# Mutating a minibinder against mouse placenta-specific gene 8 protein

Target, mouse placenta-specific gene 8 protein: MAQAPTVIVTQPGFVRAPQNSNWQTSLCDCFSDCGVCLCGTFCFTCLGCQVAADMNECCLCGTTVAMRTLYRTRYGIPGSICDDYMVTLFCPVCSVCQLKRDINRRRAMNAF

Starting binder: SLSLKEQIEIIREIIKELQKIVRENDFKYKEKMLFMLSSFSSFLDILEEAVDKGDDEEIISQKLSNIVQVLMMIIMKIEEQNN

All structures and effects described here are model predictions, untested by experiment.

## Y29F/F43P

Y29F/F43P was predicted to weaken binding relative to the starting binder. Binder Tyr29, in a loop, had rested against target Phe31, and Phe43, in helix 2, against target Phe42. The mutant could not be placed reliably, perhaps because proline both removes an aromatic ring and disrupts helices.

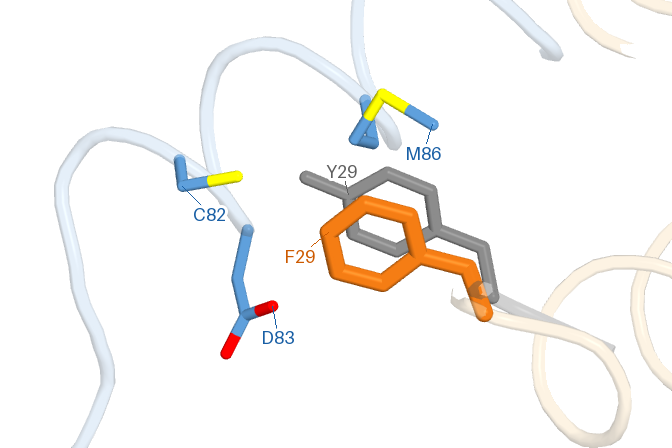
Y29F near target Cys82, Asp83 and Met86, with the old binder overlaid on the new pose (old side chain gray, new orange, target blue). Only one of the repeated predictions is pictured each time, with dashes for its possible hydrogen bonds; the text follows the consensus of the predictions, so the two can differ.

## K32M/I74W

K32M/I74W was also inferior by the score. In helix 2, Lys32 had contacted target Phe31 and Cys34, while Ile74 met the same ring from helix 3. No dependable binding arrangement emerged; tryptophan may have been too bulky.

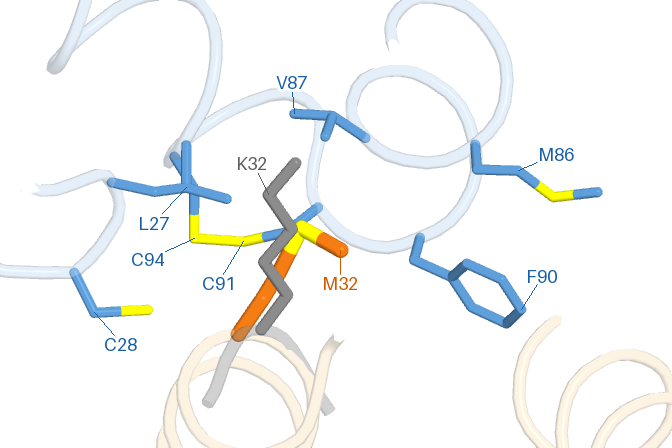
K32M near target Leu27, Cys28 and Phe90, with the old binder overlaid on the new pose.

## M33I/I74D

Predicted binding weakened with M33I/I74D. Both original side chains had lain against target Phe31, and the new contacts were uncertain. Burying charged aspartate beside that ring would be costly, although Ile33 may also have contributed.

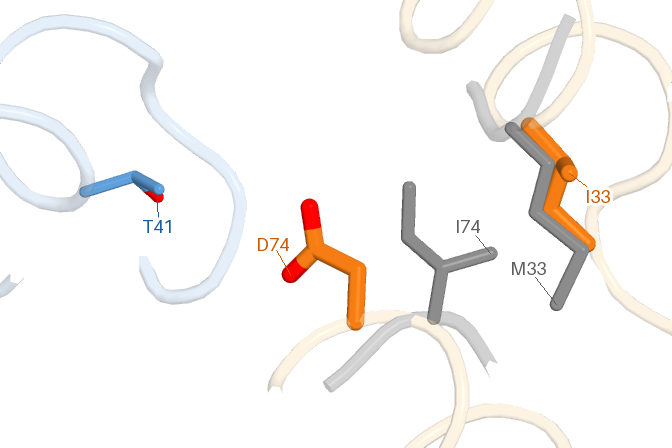
M33I/I74D and target Thr41, with the old binder overlaid on the new pose.

## F43Y/I67T

F43Y/I67T scored as inferior, so the starting binder remained the current lead. Phe43 had contacted target Phe42, while Ile67 in helix 3 grazed target Thr41. The mutant's placement was unresolved, and added hydroxyls may have suited this largely nonpolar patch poorly.

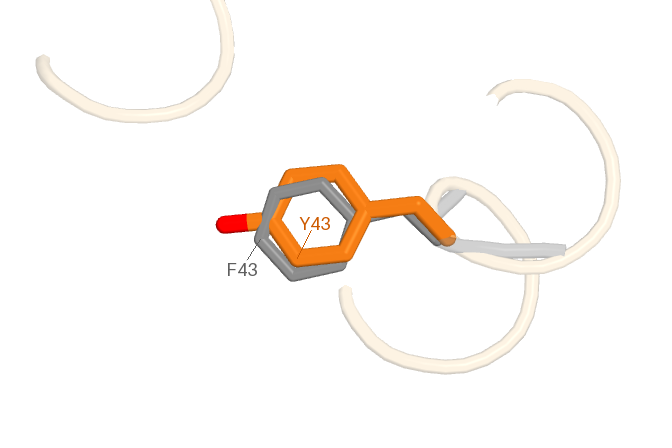
F43Y, with the old binder overlaid on the new pose.

## Q7L/M76F

Q7L/M76F was slightly superior by the score and became the current lead. Position 7, in helix 1, made no lasting target contact before or after. In helix 3, Phe76 kept methionine's contact with target Cys28. A rigid ring may fit better there, or leucine may support the helix; the effects were not separated.

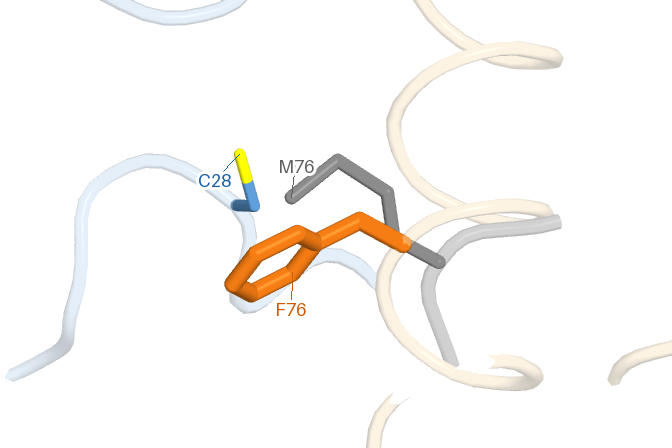
M76F beside target Cys28.

## Y29I/M36Y

Y29I/M36Y was predicted to weaken binding greatly. Tyr29 had touched target Phe31, and Met36 in helix 2 had reached both target Phe31 and Cys37. No credible complex resulted, possibly because rigid tyrosine could not fit the space that flexible methionine filled.

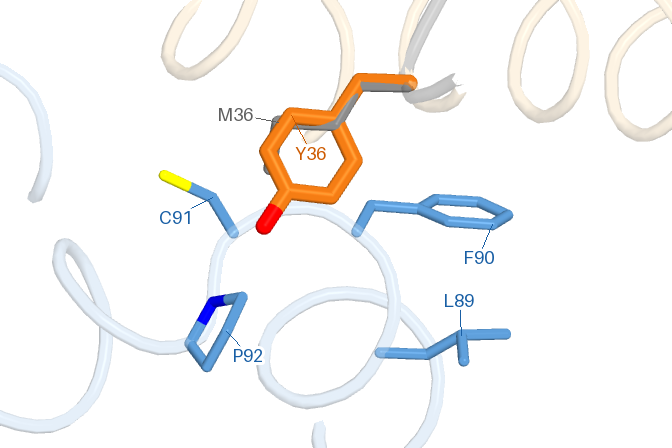
M36Y near target Leu89 through Pro92, with the old binder overlaid on the new pose.

## S42G/V70I

By the score, S42G/V70I was far inferior. Ser42 in helix 2 had no persistent target partner, whereas Val70 in helix 3 sat against target Cys37. The mutant's contacts could not be established, but isoleucine's extra carbon may have crowded a tight site.

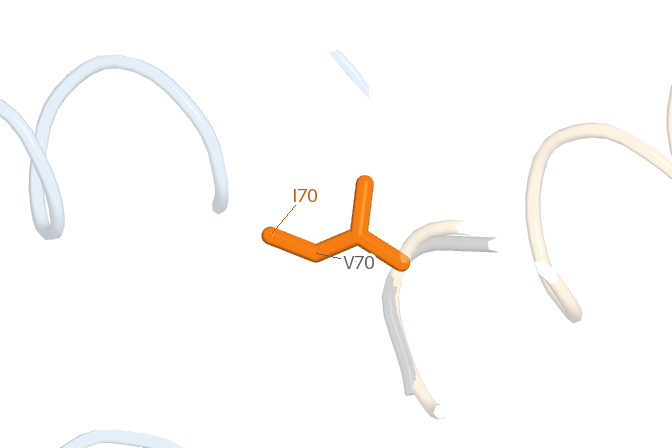
V70I, with the old binder overlaid on the new pose.

## S42G/E58L

S42G/E58L was predicted to strengthen binding and was carried forward. Neither position 42 nor position 58, in helix 3, steadily touched the target before or after. Elsewhere, binder Phe43 gained contact with target Leu38, and binder Ile67 with target Thr41, suggesting an indirect adjustment. Tolerance of Gly42 here pointed to V70I as the previous mutant's likely problem.

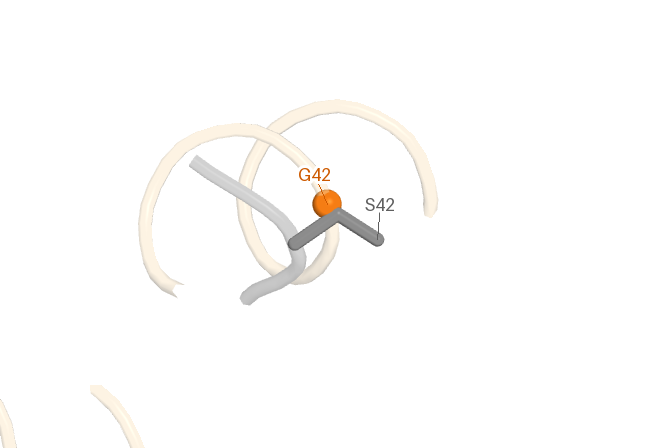
S42G in the binder.

## F40Y/K77W

F40Y/K77W scored as inferior to the current lead. In helix 2, Tyr40 retained contacts with target Leu38 and Thr41, adding target Phe42 and a hydrogen bond to that threonine. In helix 3, Trp77 touched target Cys28, Asp29 and Phe31 but lost lysine's salt bridge to the aspartate. Binder Lys32 and Phe35 also separated from target Phe31 and Leu38, respectively. These losses may have outweighed the gains.

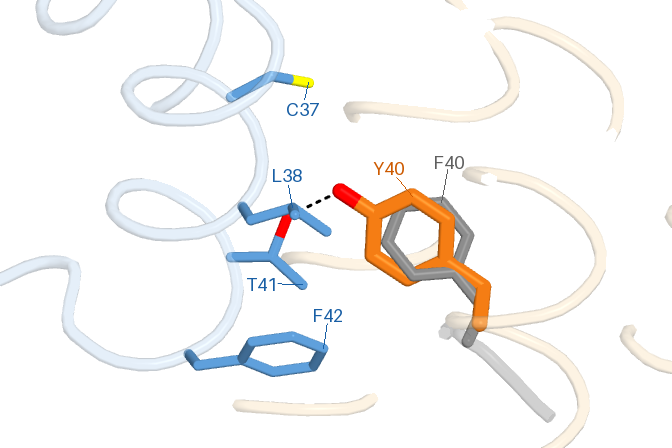
F40Y among target Cys37, Leu38, Thr41 and Phe42.

## S39M/I74V

Weaker binding was predicted for S39M/I74V. Ser39 in helix 2 had brushed target Leu38; Met39 found no steady partner. Val74 still reached target Phe31. Despite gains elsewhere, binder Phe35 and Phe43 lost target Leu38, and binder Met36 lost target Cys34, suggesting that helix 2 sat less well.

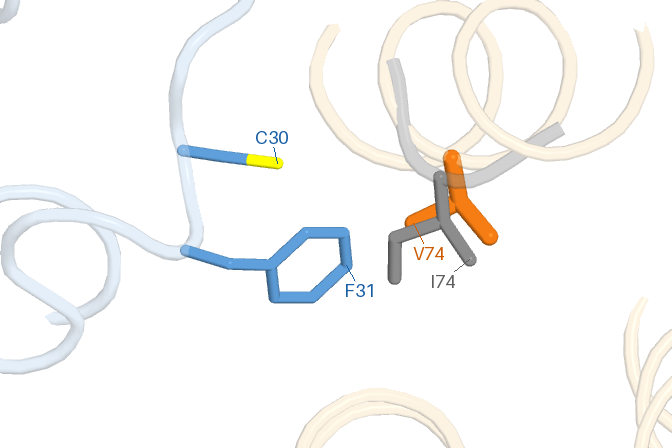
I74V beside target Cys30 and Phe31.

## Y29N/G42S

Y29N/G42S, slightly superior by the score, became the current lead. Asn29 preserved the contact with target Phe31, so an aromatic ring seemed unnecessary there. Restored Ser42 stayed off the interface. Binder Phe40 and Met73 gained target Phe42 and Val93, respectively, while the contacts acquired with S42G/E58L disappeared. This exchange did not clearly explain the improvement.

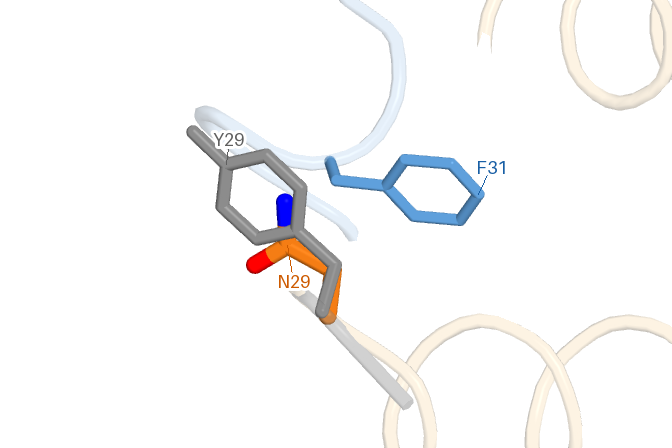
Y29N beside target Phe31.

## I67V/M73V

I67V/M73V was predicted to strengthen binding and took over as the current lead. Val67, like isoleucine, only skimmed target Thr41. In helix 3, Val73 kept target Cys28 and Cys30 but gave up target Val93 and Cys94, while binder Phe40 gained target Leu38. Smaller side chains may have let the helices settle more closely, though neither mutation was tried alone.

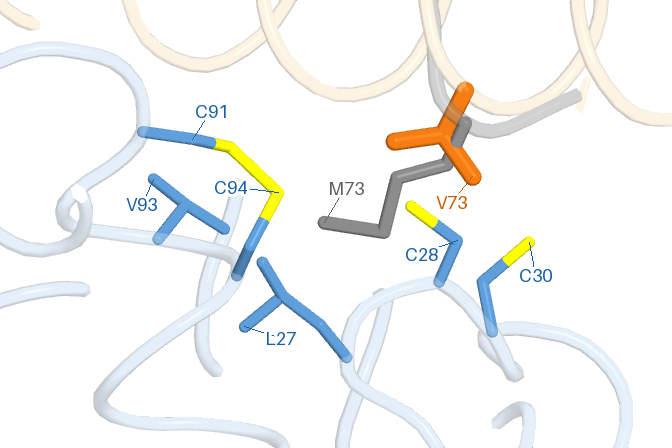
M73V near target Cys28, Cys30, Val93 and Cys94.

## S39A/V67I

S39A/V67I left the score essentially unchanged and was not kept. Alanine preserved the contact that Ser39 now made with target Phe42, and position 67 still grazed target Thr41, although binder Phe40 lost target Leu38. Tolerance of Ile67 hinted that M73V had mattered more in the preceding pair.

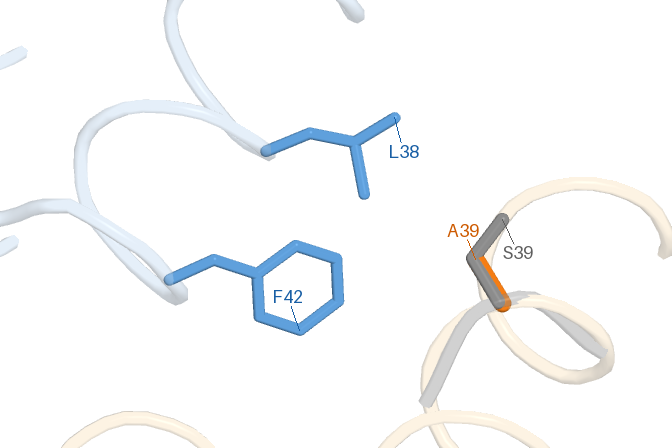
S39A beside target Leu38 and Phe42.

## K32F/K77F

K32F/K77F sharply weakened predicted binding. Both lysines had flanked target Phe31, with Lys32 hydrogen-bonding to its backbone and Lys77 forming a salt bridge to target Asp29. Phenylalanine can supply neither polar interaction, which may explain why no convincing complex emerged.

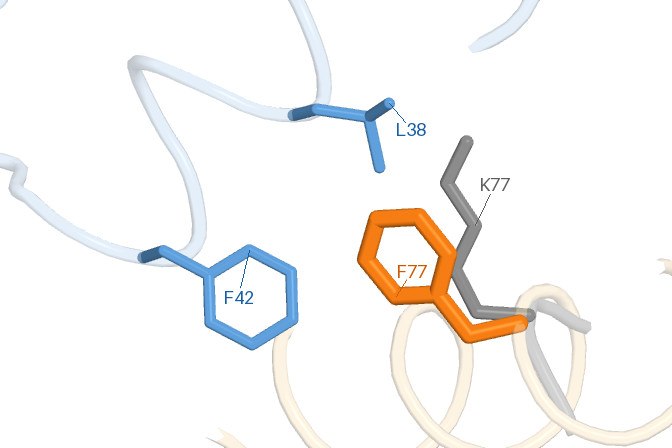
K77F near target Leu38 and Phe42, with the old binder overlaid on the new pose.

## K32M/F40Y

K32M/F40Y was far inferior by the score. Phe40 had contacted target Leu38, Thr41 and Phe42, and the mutant's docking was uncertain. Methionine cannot reproduce Lys32's hydrogen bond to target Phe31. Both mutations had appeared in earlier inferior mutants, so either could have contributed.

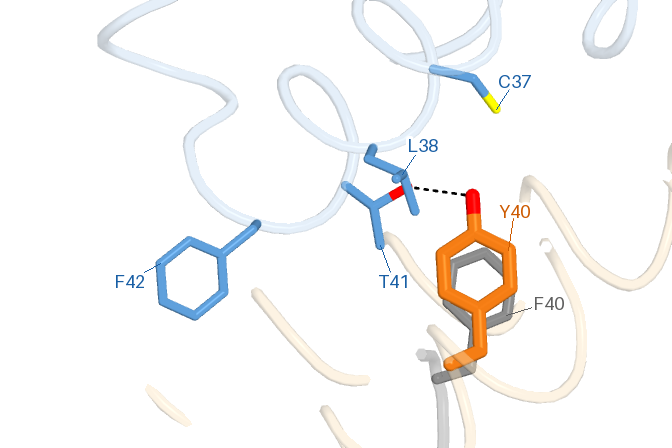
F40Y with target Cys37, Leu38, Thr41 and Phe42.

## K16R/N29Y

K16R/N29Y made little difference to predicted binding, and the current lead stood. Position 16, in helix 1, had no steady target contact with either side chain. Tyr29 touched target Phe31 as asparagine had, suggesting little preference between them.

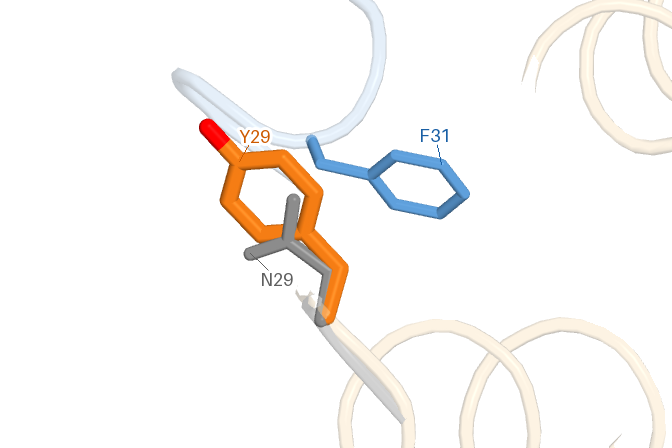
N29Y beside target Phe31.

## V70L/K77Y

Much weaker binding was predicted for V70L/K77Y. Val70 had met target Cys37, and Lys77 target Cys28, Asp29 and Phe31. No reliable arrangement replaced these contacts. Crowding at position 70 and loss of the salt bridge were both plausible causes, consistent with earlier mutants.

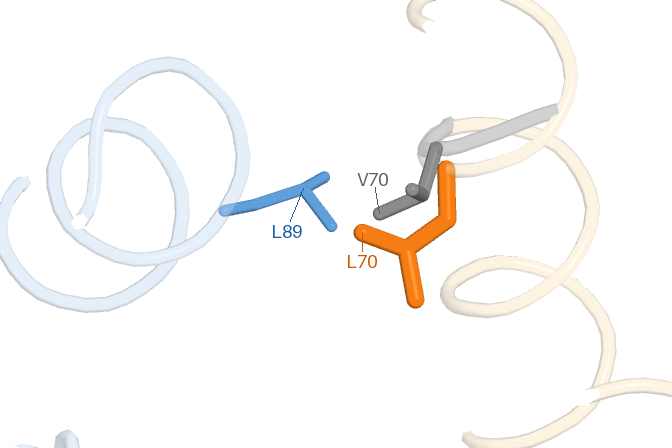
V70L near target Leu89, with the old binder overlaid on the new pose.

## S39G/I59V

S39G/I59V scored as far inferior. Ser39's contact with target Phe42 became marginal with glycine, while position 59 in helix 3 remained off the interface and binder Val67 gained contact with target Thr41. These small shifts hardly explained so large a drop; glycine may have destabilized helix 2 at this position.

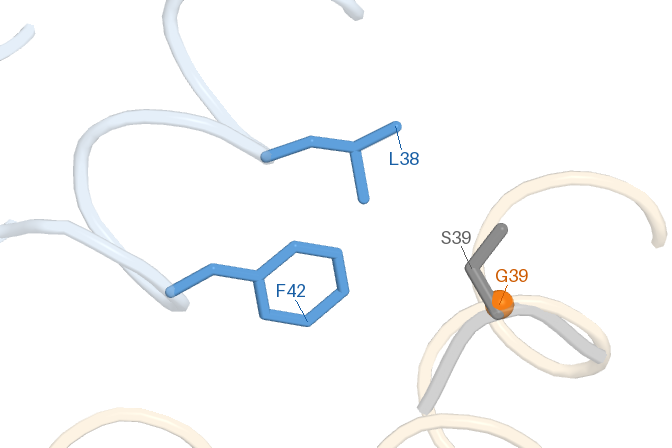
S39G beside target Leu38 and Phe42.

## Q7L/Y29N/E58L/I67V/M73V/M76F

The best design overall was the lead reached with I67V/M73V. It was far superior to the starting binder by the score, and its interface was predicted with confidence.

Final binder: SLSLKELIEIIREIIKELQKIVRENDFKNKEKMLFMLSSFSSFLDILEEAVDKGDDELIISQKLSNVVQVLMVIIFKIEEQNN

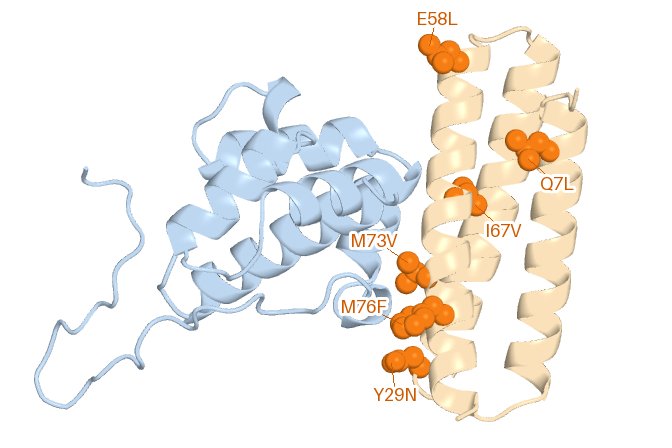
The final complex, with the target pale blue, the binder pale orange and side chains differing from the start as orange spheres.

## What this target wants from a binder

The predictions favored a mostly hydrophobic face on helices 2 and 3. Binder Met33, Met36 and Ile74 surrounded target Phe31, while binder Phe35, Phe40 and Phe43 covered the patch formed by target Leu38, Thr41 and Phe42. Against the target's cysteines, the preferred combination was compact valines at binder positions 70 and 73 with phenylalanine at 76. Serine or alanine suited position 39, and asparagine or tyrosine suited position 29.

The predictions also favored keeping binder Lys32 for the backbone of target Phe31, and binder Lys77 for target Asp29. Binder Lys63, Asn66 and Gln69 hydrogen-bonded to the target backbone at Phe42, Thr41 and Val93, respectively, but were never varied.

Changes to avoid, with the caveat that all were tried in pairs, included replacing Lys32 or Lys77, enlarging Val70, putting tyrosine at 36, 40 or 43, adding charge or bulk at 74, and introducing proline at 43 or glycine at 39.